The target is a bacterial polymerase nucleotidyl transferase domain-containing protein.

Target sequence: MKNRYDRFLTDKERKGLQLFSHQLRQLLGDELQEIELFGSKVRGDSDQESDIDILIIVKSKDWRIHEEICGLAADINLDYDCNISPVIYSQEEYGKNRYFRTLFIQYIEREGIPL

Starting nanobody, numbered sequentially along the chain: DVQLVESGGGLVQAGGSLRVSCAASGRTDGIQQSGWFRQAPGKEREFVAAIIWKDGSTYYADSVKGRFTISRDSAKNTVYLQMNSLKPEDTAVYYCAANEFIVRDGAANSQLYGYWGQGTQVTVSS

All structures and binding outcomes here are computed predictions, not measurements.

## Design 1: F101H

Swapping F101H in the nanobody's CDR3 brings a large predicted loss. In the starting design, our first baseline, the phenyl ring rests against target L17, Q18 and L37, and with histidine the model finds no convincing complex. A smaller, more polar ring is probably a poor partner for the two leucines.

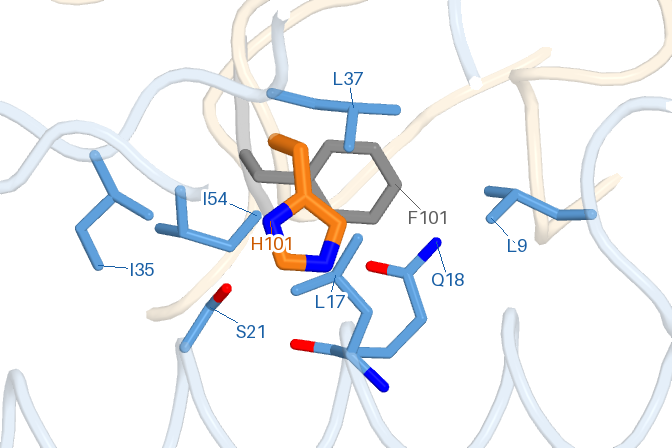
F101H overlaid on the earlier pose, with the old side chain gray, the new one orange, and target residues including L17, Q18 and L37 blue. In every panel, a dashed line is a polar contact in that particular model; the description keeps to bonds found in a majority of the models.

## Design 2: D29L

D29L, in CDR1, is a large predicted loss. The aspartate accepts a hydrogen bond from target Q26, which a leucine side chain cannot do, and the variant has no reliable placement. The missing bond may contribute, though it seems little to account for so big a drop.

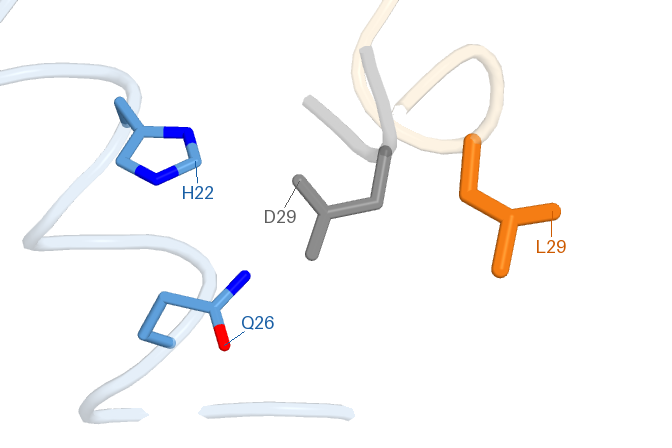
D29L beside target H22 and Q26.

## Design 3: K54I

With K54I in CDR2, the predicted loss is large. The baseline lysine hydrogen-bonds to the backbone of target Q33, on a strand. Isoleucine is shorter, branched and has no side-chain donor, so it presumably gives up that tether, and the binding mode becomes uncertain.

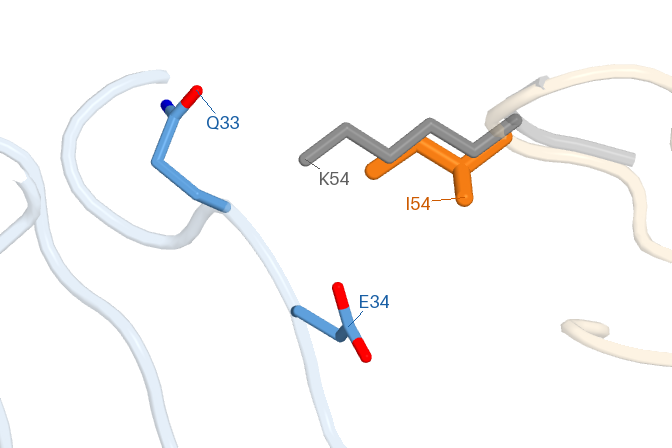
K54I superimposed on the earlier pose, near target Q33 and E34.

## Design 4: G114D

The CDR3 swap G114D gives a large predicted loss. The glycine only grazes target R14 and Q18, and the aspartate variant does not dock convincingly, so the contacts explain little. There may be no room for a side chain, or the loop may need a backbone conformation that glycine adopts more easily.

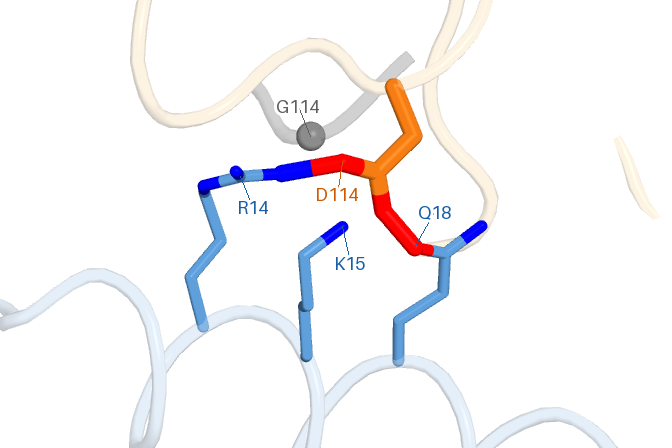
G114D with target R14, K15 and Q18.

## Design 5: D105Q

D105Q, also in CDR3, comes out as a large predicted loss. The aspartate forms a salt bridge with target R110, whereas the glutamine variant yields no trustworthy pose. Glutamine can still hydrogen-bond, but it is neutral and longer, so either the charge or the shorter reach of aspartate may matter.

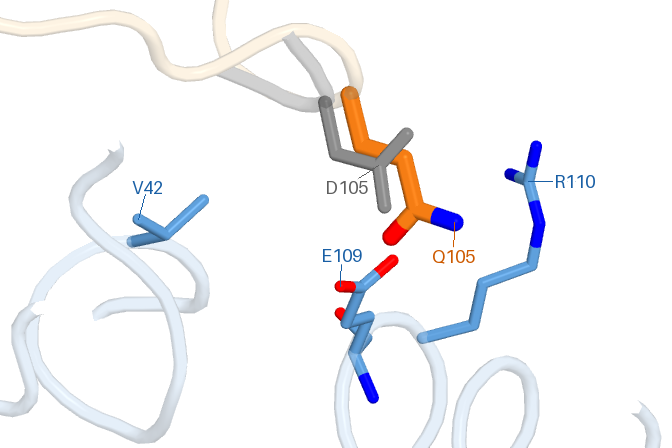
D105Q laid onto the earlier pose, with target V42, E109 and R110.

## Design 6: F101W

F101W produces a large predicted loss. The phenylalanine's contacts with target L17, Q18 and L37 give way to an ill-defined complex. Tryptophan is aromatic and largely hydrophobic, so those properties alone appear insufficient; its double ring may be too bulky for the space between the target's helix and strand.

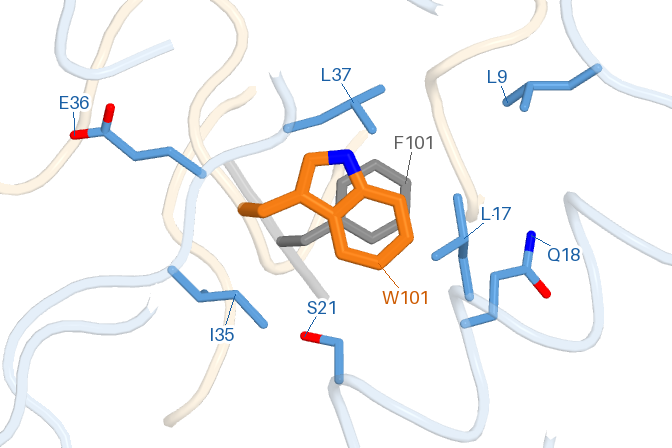
F101W among target L17, Q18, I35 and L37.

## Design 7: F101I

For F101I, the result is a large predicted loss. Isoleucine would suit target L17 and L37 chemically, but it cannot reproduce the reach or flat face of the ring, and no dependable pose emerges. Taken with histidine and tryptophan, this suggests a site that selects for phenylalanine's size and shape as well as its nonpolar surface.

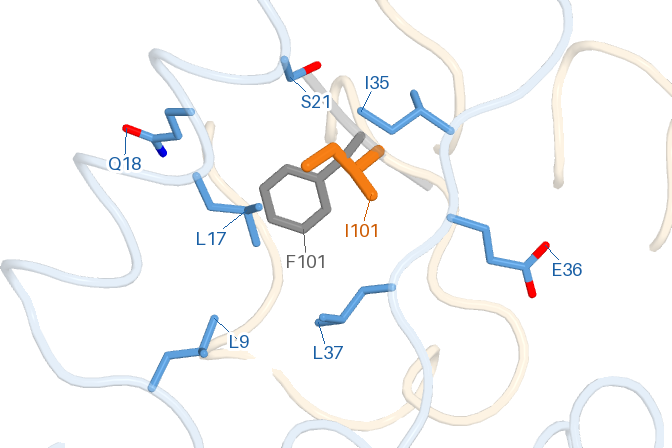
F101I and the surrounding target residues, including L9, L17, Q18 and L37.

## Design 8: I102V

I102V, in CDR3, yields a predicted gain and becomes the baseline. The isoleucine makes main-chain hydrogen bonds with target I35 and L37, pairing with the strand, while its side chain lies against E34 and E36. Valine keeps the pairing and the E36 contact but no longer rests on E34.

Both residues are beta-branched and well suited to an extended backbone. My reading is that valine preserves this geometry while placing less hydrocarbon beside a charged glutamate, although the contacts alone do not establish the cause.

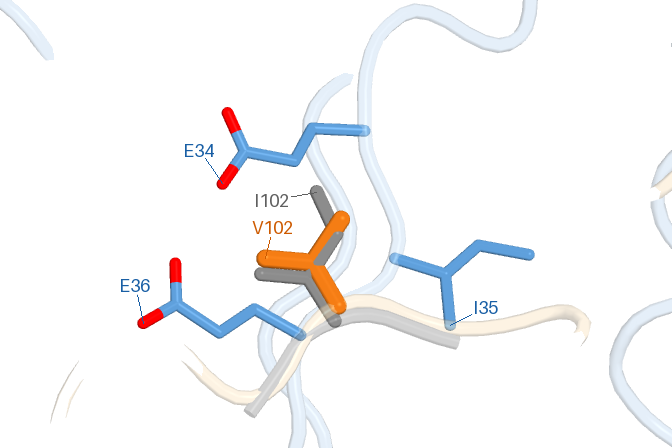
I102V alongside target E34, I35 and E36.

## Design 9: L112F

Adding L112F in CDR3 to the I102V baseline gives a predicted loss. Leucine sits against target F8, L9 and V42, and phenylalanine keeps these contacts and also reaches L37. Elsewhere, nanobody R27 gains a hydrogen bond to target H22, while nanobody Y115 loses its packing against target Q18. The larger ring may be nudging the binder out of its best fit, at a cost the new contacts do not repay.

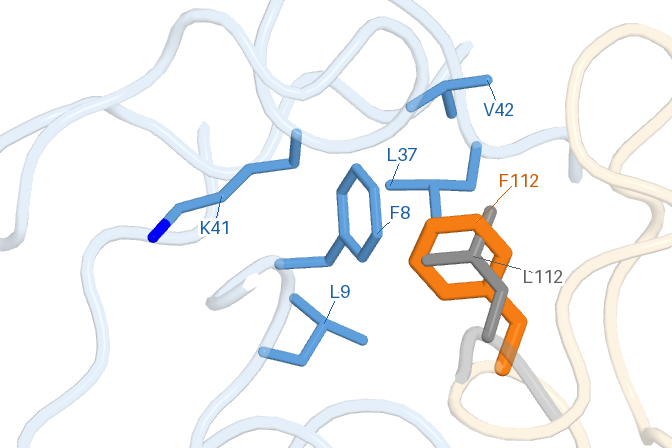
L112F near target F8, L9, L37 and V42.

## Design 10: N109V

A predicted gain follows from N109V in CDR3, and the baseline now carries I102V/N109V. Asparagine and valine both lie against target F8, so the partner is unchanged. The likely advantage is that a nonpolar side chain can cover the aromatic ring without the cost of taking an amide partly out of water.

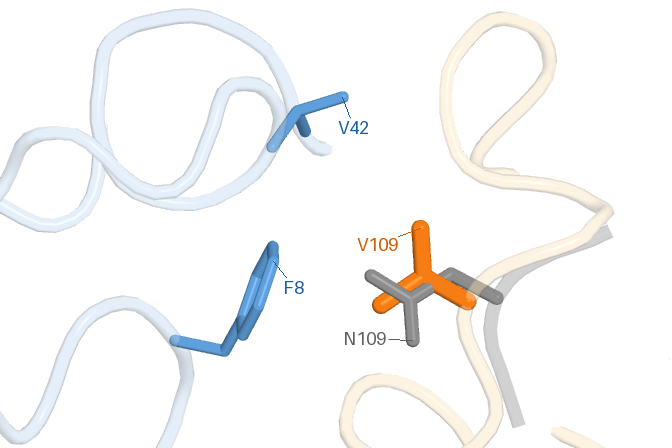
N109V next to target F8 and V42.

## Design 11: Y113Q

Y113Q leads to a large predicted loss. This CDR3 tyrosine makes only glancing contact with target R14, yet with glutamine the model cannot place the nanobody with any assurance. Direct contacts do not account for that; perhaps the ring supports the loop's own fold.

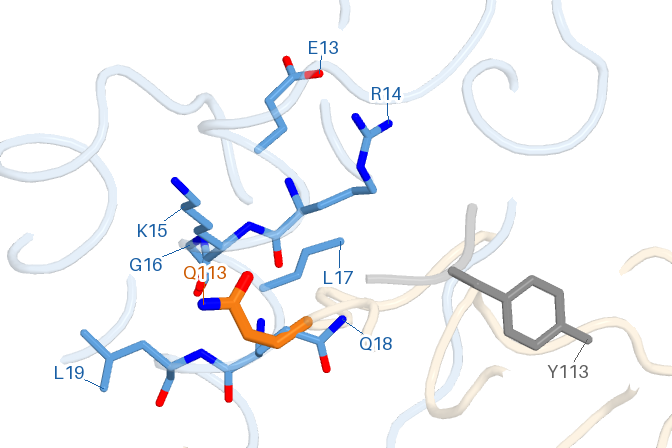
Y113Q overlaid on the earlier pose, by target R14, K15 and Q18.

## Design 12: A98V

With A98V, at the base of CDR3, we see a predicted loss. Alanine just brushes target Q18, and valine makes no consistent contact with the target. The effect is probably indirect, with the extra bulk disturbing how the loop leaves the framework.

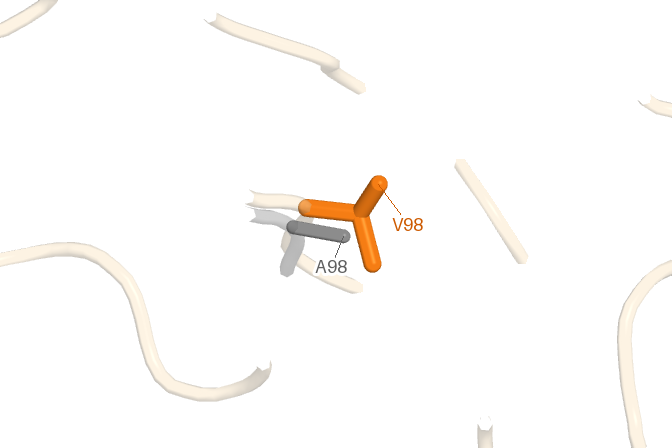
A98V, with no target residue close enough to be drawn.

## Design 13: N99D

The outcome of N99D in CDR3 is a large predicted loss. The asparagine hydrogen-bonds to target Q18, and the aspartate variant has no well-defined pose. The two are nearly the same shape, which points to chemistry: aspartate lacks the amide donor and adds a negative charge next to the nanobody's own E100.

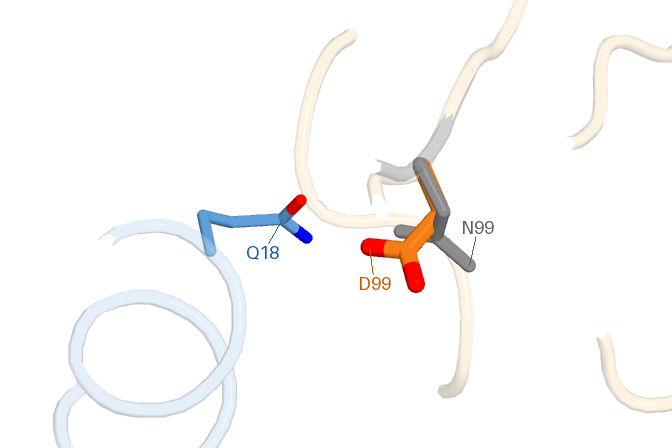
N99D superimposed on the earlier pose, beside target Q18.

## Design 14: R104V

R104V, in CDR3, results in a large predicted loss. The arginine forms salt bridges with both target E34 and E36, which project from the same face of the strand. Valine has neither the charge nor the reach to replace them, which plausibly explains why no credible complex remains.

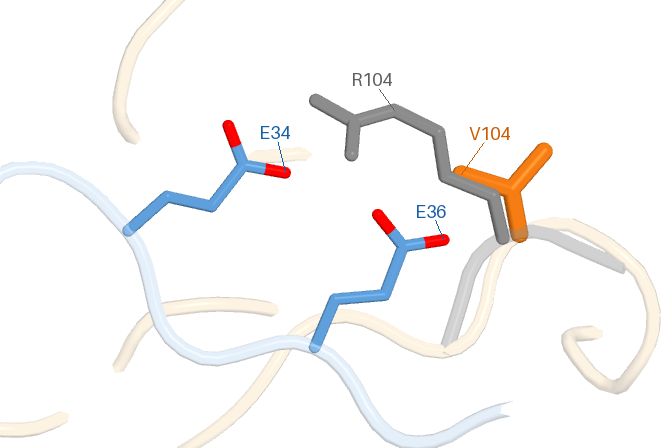
R104V laid onto the earlier pose, with target E34 and E36.

## Design 15: Q111E

Q111E leaves predicted binding essentially unchanged, and the baseline keeps its glutamine. Either residue at this CDR3 position leans on target F8 and hydrogen-bonds to target R14 through its own backbone. Neither interaction requires the side-chain amide, which is probably why the charge is tolerated.

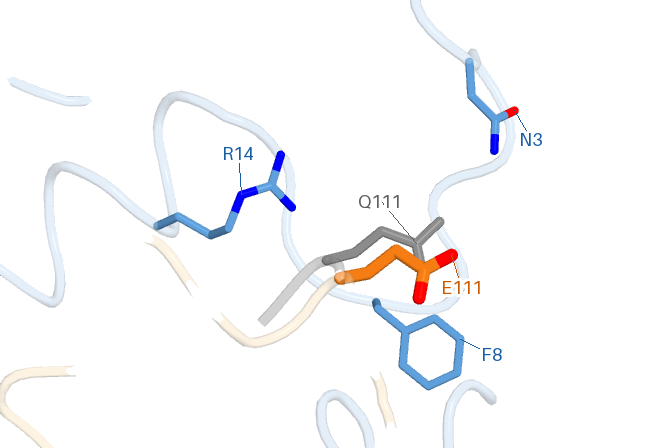
Q111E with target N3, F8 and R14.

## What this target wants

The best design is I102V/N109V, whose two swaps together amount to a large predicted gain over the start.

Final sequence: DVQLVESGGGLVQAGGSLRVSCAASGRTDGIQQSGWFRQAPGKEREFVAAIIWKDGSTYYADSVKGRFTISRDSAKNTVYLQMNSLKPEDTAVYYCAANEFVVRDGAAVSQLYGYWGQGTQVTVSS

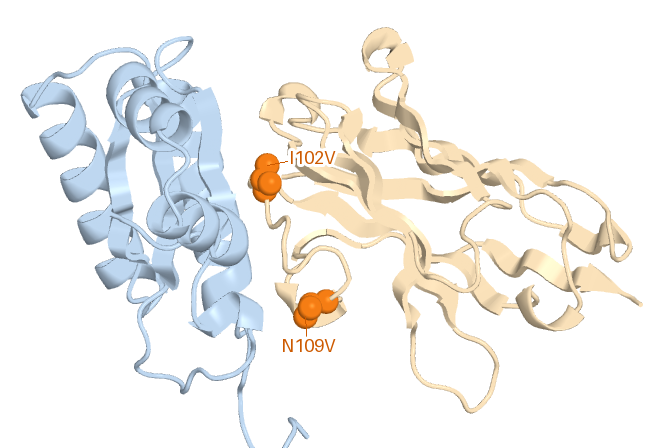
The final complex, with the target pale blue, the nanobody pale orange and the I102V/N109V side chains as orange spheres.

The predictions favor an interface carried mainly by CDR3. Nanobody F101 fits against target L17, Q18, I35 and L37, and phenylalanine is preferred to all three alternatives tried. At binder position 102, a small beta-branched residue suits the backbone pairing with the target strand, while position 104 calls for a long cationic side chain to meet target E34 and E36.

Around target F8, modest nonpolar side chains do best: valine at binder position 109 and leucine at 112, with glutamine or glutamate acceptable at 111. The model also favors keeping the binder's N99 amide for target Q18 and its K54 for the backbone of target Q33. Binder D29 and D105 are worth retaining too, though their initial contacts are not seen in the final complex, so their roles are less certain.

The changes to avoid, on these predictions, are stripping out polar anchors and adding bulk at binder positions 98, 101 or 112. Binder Y113 and G114 also deserve caution, since the swaps tried there bring large predicted losses despite their scant contact with the target.